Fitting a minibinder to an HxlR-type helix-turn-helix protein

The surface this binder covers has two parts: a helical region rich in arginine and other polar residues, and a pair of strands joined by a proline-rich loop. It belongs to an HTH hxlR-type domain-containing protein from Actinomycetes.

The target's sequence is: MDTDSQIVYAKDCPSRTVVSVLANKWSLYILGLLGQSDRPLRFTELRRHIEGVTQKSLTQALRNLERDGLVSRTVYPTIPPRVEYALTDLGHEAGALTTAIADWSRTNAARVQAARAAYDARTADGS

The starting binder, 88 residues long, is: SKEFNALPEDDQAFFRKMIAEILVIIEDPNMRAAVVKRKRAKYKKRFDKMIANAATERVRRWLQKSKRDTMAELNEQIGILEVDEANQ

The predicted pose of the binder on its target:
Amino acid sequence: MDTDSQIVYAKDCPSRTVVSVLANKWSLYILGLLGQSDRPLRFTELRRHIEGVTQKSLTQALRNLERDGLVSRTVYPTIPPRVEYALTDLGHEAGALTTAIADWSRTNAARVQAARAAYDARTADGS
Amino acid sequence: SKEFNALPEDDQAFFRKMIAEILVIIEDPNMRAAVVKRKRAKYKKRFDKMIANAATERVRRWLQKSKRDTMAELNEQIGILEVDEANQ
Repeated sequence: MDTDSQIVYAKDCPSRTVVSVLANKWSLYILGLLGQSDRPLRFTELRRHIEGVTQKSLTQALRNLERDGLVSRTVYPTIPPRVEYALTDLGHEAGALTTAIADWSRTNAARVQAARAAYDARTADGS
Repeated sequence: SKEFNALPEDDQAFFRKMIAEILVIIEDPNMRAAVVKRKRAKYKKRFDKMIANAATERVRRWLQKSKRDTMAELNEQIGILEVDEANQ
């Protein structure tokens, strides 16, 4: 049975787990940065480019993305050691989806703000 | 590298341990700046000892570069962690 058009609900469906990982904002930012990059990035480079992320949040997001096969982690035993992250082929597929979300958001930000302002004006009057 | 392989065995062991510890520092979700500062001081002291005892000029220059690169990495990590801790 093919249910690709359905949103995953509270069942033990693997699709729901993956959607939940992609819904994490740190995961979206990591996929976007790695997808835009012409080279693998180090942990500190990701830290620098993701405003507000902590060591803890970035580590957990990277581990989840690696566990799901979206990010590869490579260790080079240099002095000091270098750890680099890159998208897998599957990660590039997921990254294209996050780019589409970002593009829609950028394109429609003014429309969304206008709708929000209208809503806020209506509900302030009704209060 | 040729310079690493020329080091005494106990110096090679130090580098292997330091590499493992730095990998933890980079990705440990609970890492604290104070911990990294203590390790930085320990590594600097050991690097200075190895540099003083280097068998050749080639090994000495390699150790000096390794020290500079390692200190720079640890300083970057300390700076990042201090920002996190200031915002906690």

The binder meets the target mainly through its second and fourth helices. Each variant below is made from the current lead, initially the starting design, and compared with it. All structures and outcomes are computed predictions, not laboratory measurements.

Binder Glu27, in the second helix, forms a salt bridge with target Arg73 and hydrogen bonds with Thr59 and Tyr85. Binder Asp84, in the fourth, pairs with target Arg47, touches Thr54 and bonds to Gln55's backbone. Would Glu27 to Thr with Asp84 to Asn be expected to raise or lower binding? Lower it sharply, most likely. The variant cannot be placed reliably on the target. Removing both arginine-facing negative charges is a plausible cause, though their effects cannot be separated.

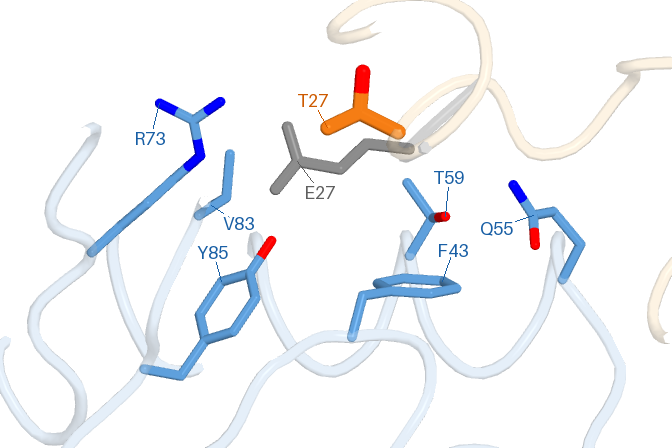
Glu27 to Thr, overlaid on the earlier pose, with the old side chain gray, the new one orange and target residues, including Thr59, Arg73 and Tyr85, blue. The close-ups each come from a single predicted structure, whose polar contacts are dashed; the text follows the consensus of the predictions, so the two can differ.

On the fourth helix, binder Glu73 pairs with target Arg42 and rests against Pro80. If Glu73 to Leu were the only difference, would predicted binding remain the same? No, it would decrease. Leucine contacts target Pro81 and Val83, and although other loop contacts appear, the binder's second helix loses contacts with target Phe43 and Gln55. The salt bridge may help keep the binder aligned.

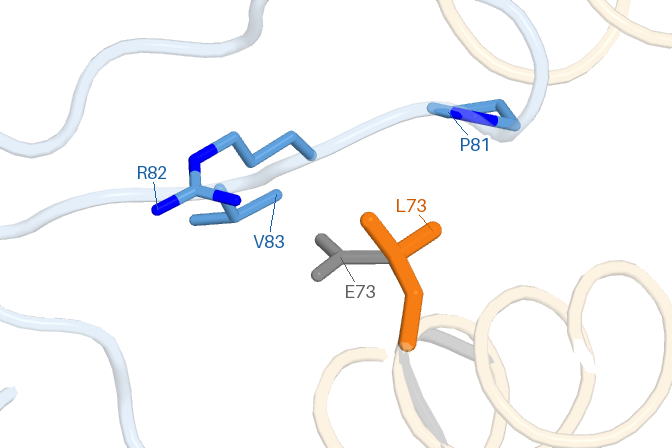
Glu73 to Leu near target Pro81, Arg82 and Val83, with the old binder overlaid on the new pose.

Binder Phe15, in the second helix, lies against Ile79 in the target's loop. How does predicted affinity respond to Phe15 to Tyr? It falls steeply, and no dependable bound arrangement emerges. Tyrosine adds only a hydroxyl, which may be hard to accommodate in nonpolar surroundings.

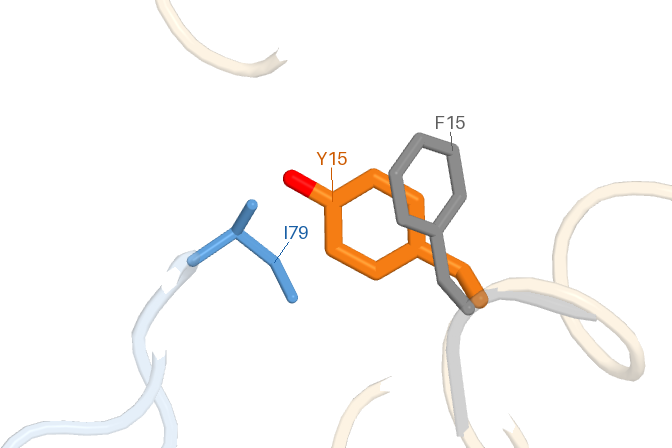
Phe15 to Tyr beside target Ile79.

Binder Gln77, in the fourth helix, just grazes target Thr44 and Gln55. What is Gln77 to Met likely to do to binding? It is predicted to enhance it, and this variant becomes the current lead. Methionine makes no lasting contact with the target, so the contacts do not explain the gain.

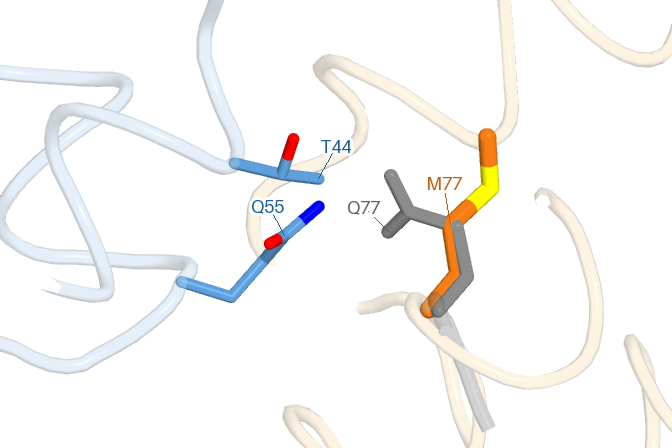
Gln77 to Met near target Thr44 and Gln55.

Binder Glu73 and Asp84 pair with target Arg42 and Arg47, respectively. Should Glu73 to Val with Asp84 to Tyr raise or lower predicted binding? Lower it, by a wide margin. Valine still touches target Pro80 and tyrosine Thr54, but the salt bridges disappear, as does a backbone hydrogen bond between binder Glu27 and target Arg63. Packing seems a poor replacement for charge pairing here.

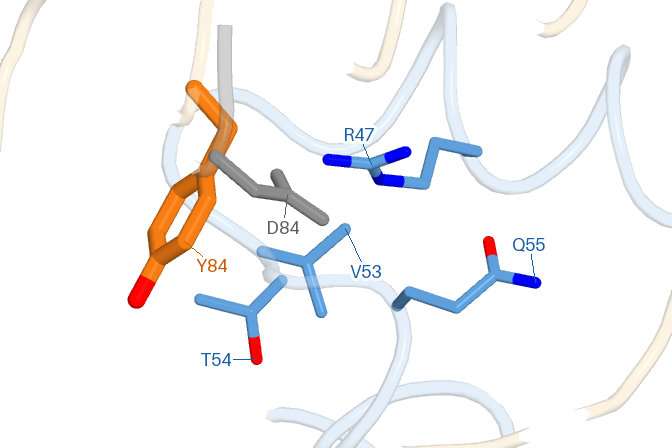
Asp84 to Tyr among target Arg47, Val53, Thr54 and Gln55.

In the second helix, binder Phe15 touches target Ile79, while binder Leu23 sits against target Val75 and Pro81. With Phe15 to Leu and Leu23 to Val, would modelled binding stay the same? No, it would increase, and both substitutions join the current lead. The earlier contacts survive, the valine also reaches target Val83, and binder Ile19 gains target Pro77. Smaller hydrophobic side chains may let the helix settle closer, though neither can be credited alone.

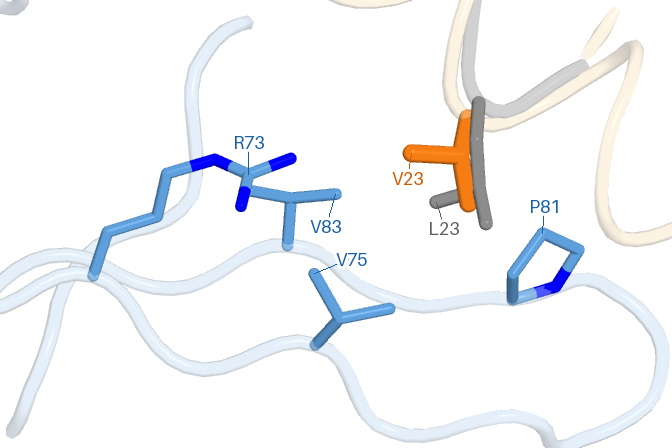
Leu23 to Val near target Arg73, Val75, Pro81 and Val83.

Binder Asp28, in a loop, has a backbone hydrogen bond with target Gln55. Binder Glu76, in the fourth helix, touches target Thr44 and pairs with Arg48. What happens to predicted affinity with Asp28 to Thr and Glu76 to Tyr? It falls. Threonine keeps the backbone bond and tyrosine still meets Thr44, but the salt bridge goes, along with binder Glu27's bond to target Thr59. Tyrosine's bulk or an altered binder loop could be responsible.

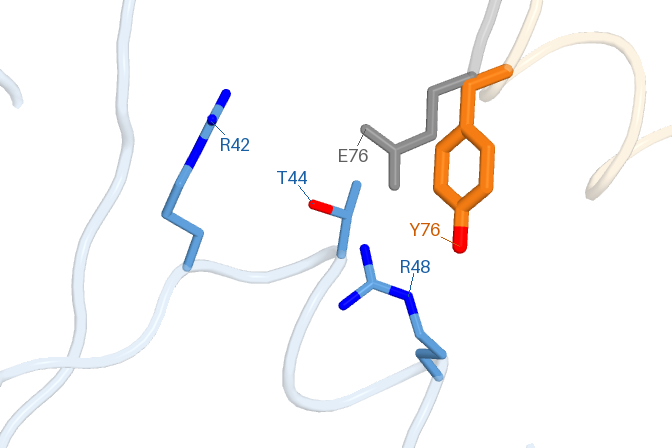
Glu76 to Tyr near target Arg42, Thr44 and Arg48.

Binder Leu15 contacts target Ile79, and binder Glu73 contacts target Arg42 and Pro80. What are Leu15 to Ile and Glu73 to Trp expected to do to binding? Likely diminish it. Isoleucine keeps Ile79 and tryptophan keeps Pro80, but the salt bridge is lost, and the second helix gives up contacts with target Thr59, Pro77 and Val83. This fits a need for an acid opposite Arg42, although the isoleucine may contribute.

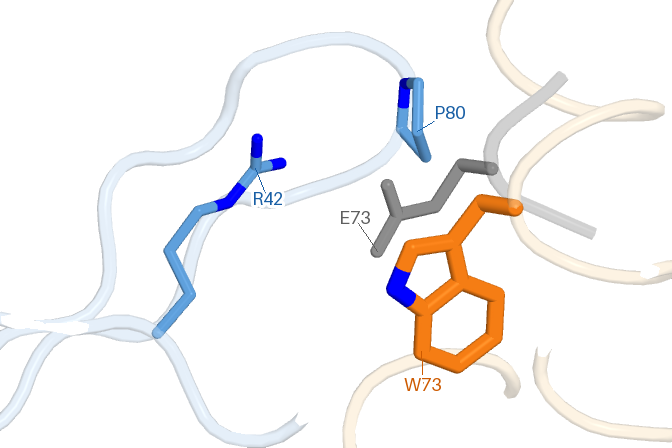
Glu73 to Trp beside target Arg42 and Pro80.

Binder Ile26, in the second helix, nestles against target Phe43 and Val83 and has a backbone bond to Gln55. Binder Glu76 meets target Thr44 and Arg48. Would Ile26 to Ala with Glu76 to Asp raise or lower computed binding? Lower it greatly, most likely. The backbone bond and the Arg48 salt bridge remain, but both shortened side chains lose their packing. Alanine probably leaves a hydrophobic patch uncovered, though its share of the loss is uncertain.

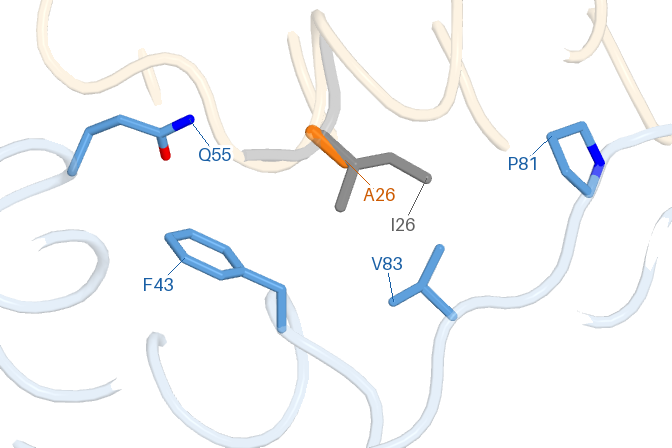
Ile26 to Ala among target Phe43, Gln55, Pro81 and Val83.

Binder Leu15 rests on target Ile79, and binder Ile25, further along the same helix, has a backbone bond to target Gln55. Would predicted binding remain the same after Leu15 to Val and Ile25 to Thr? Yes, roughly, so the current lead stays. Valine still reaches Ile79, threonine only brushes Gln55, and binder Glu27 picks up target Phe43. A smaller nonpolar residue appears sufficient at binder position 15.

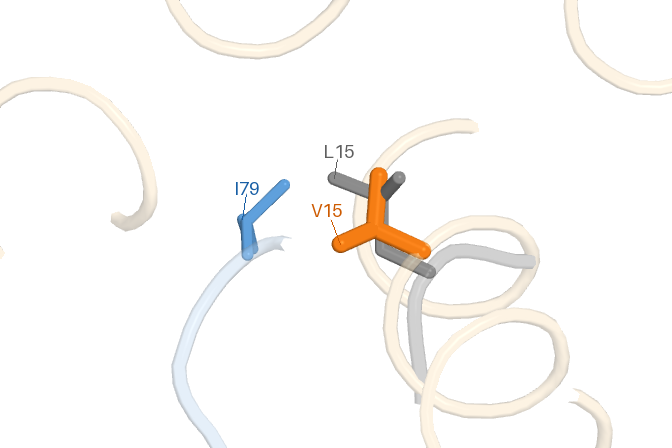
Leu15 to Val beside target Ile79.

Binder Ile26 covers target Phe43 and Val83, while binder Trp62, in the fourth helix, leans on target Ile79. How does predicted affinity change with Ile26 to Trp and Trp62 to Tyr? It drops. The new tryptophan keeps Phe43 but trades Val83 for target Thr44, and the tyrosine scarcely reaches Ile79. Nearby backbone bonds to target Gln55 and Thr59 vanish as one to Arg63 appears. Crowding at position 26, thinner packing at 62, or both may be the cause.

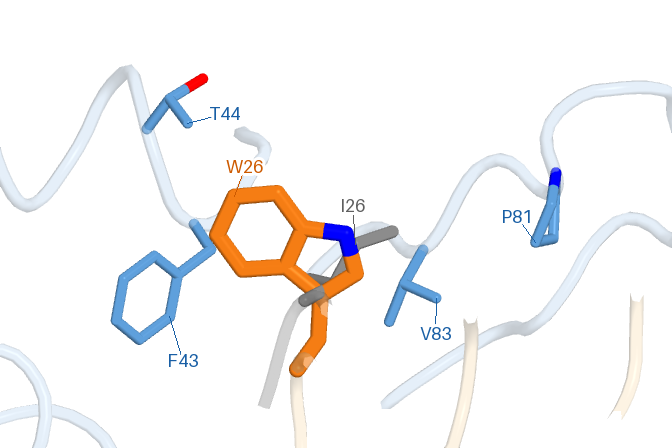
Ile26 to Trp among target Phe43, Thr44, Pro81 and Val83.

Pro29, in a binder loop, lies on target Lys56 and Thr59, and binder Asp84 engages target Arg47, Thr54 and Gln55. What would Pro29 to Val with Asp84 to Asn do to modelled binding? Likely diminish it severely. Valine preserves proline's contacts, whereas asparagine retains only a hydrogen bond to Arg47. That points toward the missing charge, though losing proline's rigidity could matter too.

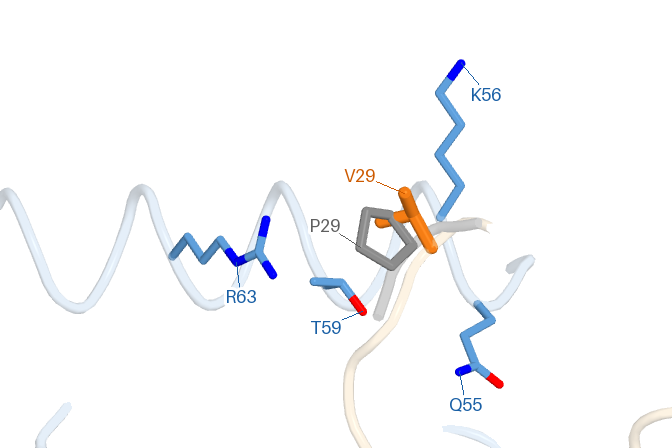
Pro29 to Val near target Gln55, Lys56, Thr59 and Arg63.

On the fourth helix, binder Ser66 hardly reaches target Ile79, and binder Ile80 contacts target Thr44 and Arg47. Would Ser66 to Lys with Ile80 to Phe be expected to raise or lower binding? Raise it, most likely, and both enter the current lead. Lysine lies against Ile79, and phenylalanine adds target Arg48 to the old contacts. Elsewhere, binder Ile19 and Thr70 gain packing while Val23 and Glu73 lose some. Aromatic rings sit well against arginine, and lysine has a long nonpolar stem, so either could help.

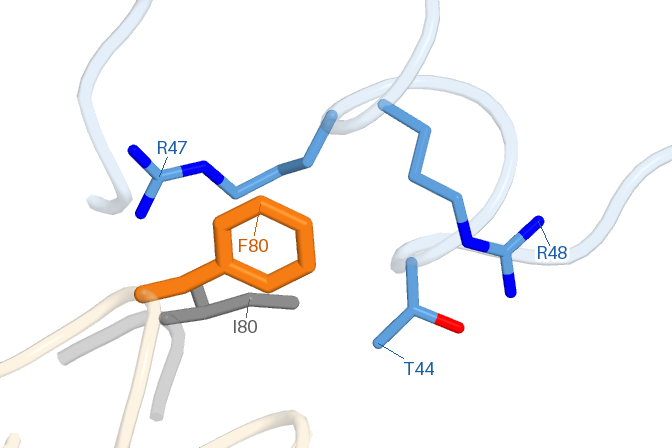
Ile80 to Phe beside target Thr44, Arg47 and Arg48.

Binder Leu15 and Lys66 both touch target Ile79. If Leu15 to Tyr and Lys66 to Ser were the only differences, would predicted binding hold? No, it would decrease. Both new residues still meet Ile79, but binder Ile19 loses target Thr78 and binder Thr70 loses target Pro80. Tyrosine again seems ill suited to this nonpolar spot, though the return to serine may share the cost.

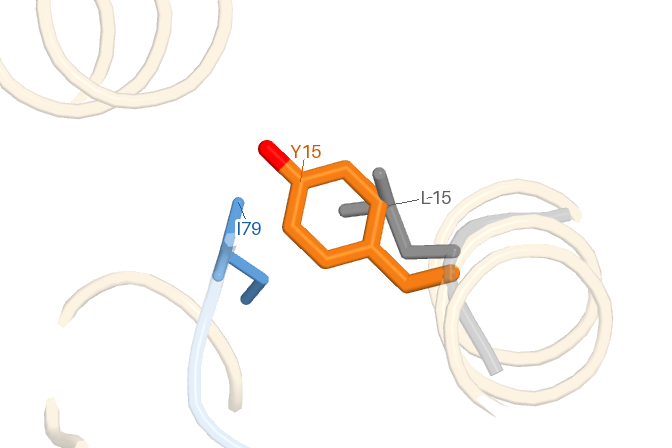
Leu15 to Tyr beside target Ile79.

Binder Asp69 and Leu81, both in the fourth helix, touch target Pro80 and Gln55, respectively. What becomes of predicted affinity with Asp69 to Asn and Leu81 to Phe? It holds about steady, and neither is kept. Each new residue retains its predecessor's partner, with small shifts elsewhere, suggesting that these contacts do not demand a particular side chain.

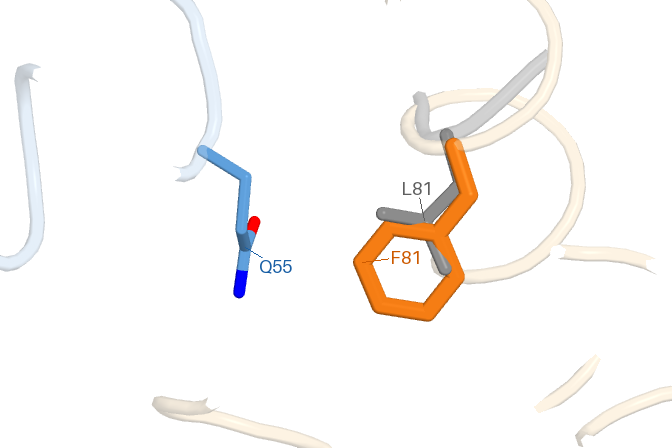
Leu81 to Phe beside target Gln55.

Binder Ile19, in the second helix, spans target Pro77, Thr78, Ile79 and Pro81. What is Ile19 to Val expected to do to binding? Likely very little, and the current lead is unchanged. Valine loses Thr78, and binder Thr70 slips off target Pro80, but the remaining hydrophobic cover of the loop appears to be enough.

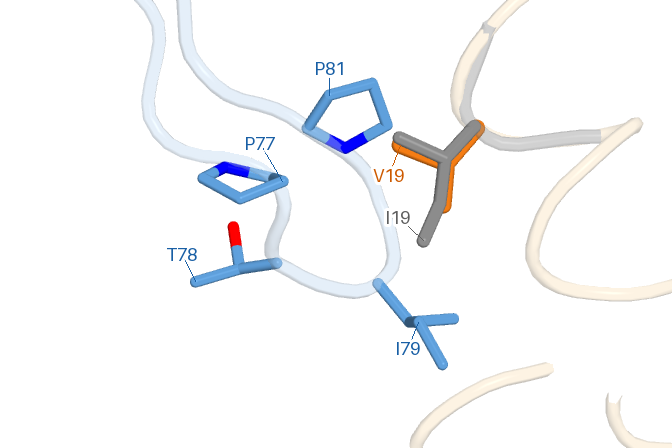
Ile19 to Val against target Pro77, Thr78, Ile79 and Pro81.

Binder Glu76 forms a salt bridge with target Arg48. Would Glu76 to Val raise or lower predicted binding? Neither; it would likely leave it about unchanged, so glutamate stays. Valine gives up the salt bridge and touches target Thr44, while binder Phe80 gains a backbone bond to target Arg47. This charge pair seems dispensable, so its loss alone probably does not explain the earlier variant carrying tyrosine here.

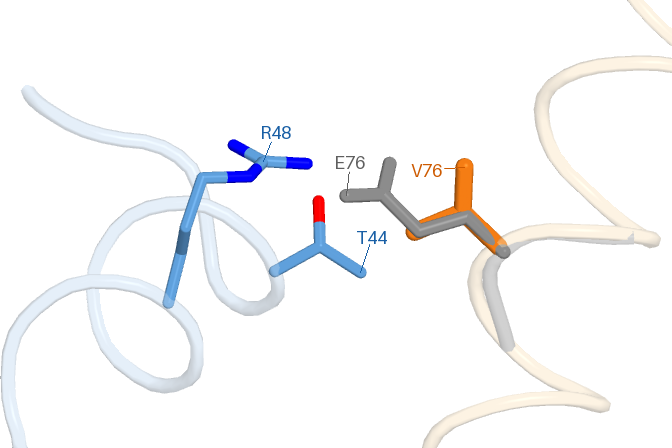
Glu76 to Val near target Thr44 and Arg48.

The best design overall carries Phe15 to Leu, Leu23 to Val, Ser66 to Lys, Gln77 to Met and Ile80 to Phe. It is predicted to bind far better than the start, with a confidently modelled interface.

Its sequence is: SKEFNALPEDDQAFLRKMIAEIVVIIEDPNMRAAVVKRKRAKYKKRFDKMIANAATERVRRWLQKKKRDTMAELNEMIGFLEVDEANQ

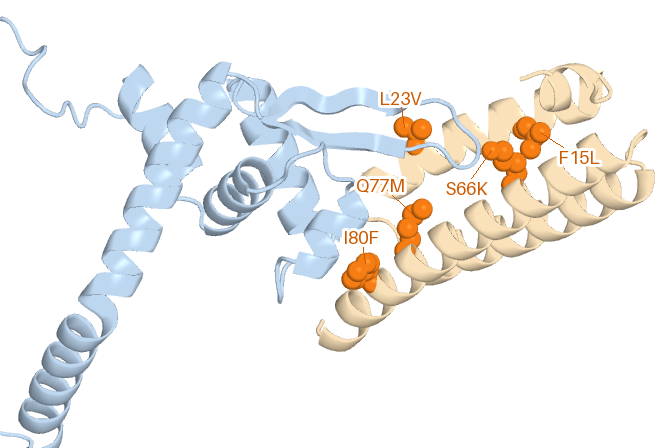
The final complex, with the target pale blue, the binder pale orange and side chains that differ from the start as orange spheres.

Against this target's loop and strands, the predictions favor modestly sized hydrophobic residues on the binder: leucine or valine at 15, isoleucine or valine at 19, valine at 23 and isoleucine at 26. They favor keeping binder Glu27, Glu73 and Asp84 opposite target Arg73, Arg42 and Arg47, respectively, though only Glu73 is tested alone. The preferred fourth helix also has Trp62 and Lys66 against target Ile79, Phe80 beside target Arg47 and Arg48, and Met77, whose benefit is unexplained.

Binder positions 25, 69 and 81 tolerate some change, and 76 accepts valine. The predictions argue against tyrosine at 15 and a hydrophobic residue at 73. With less certainty, because the evidence comes from paired substitutions, they also argue against a tiny or very bulky residue at 26 and against removing the negative charge at 27 or 84.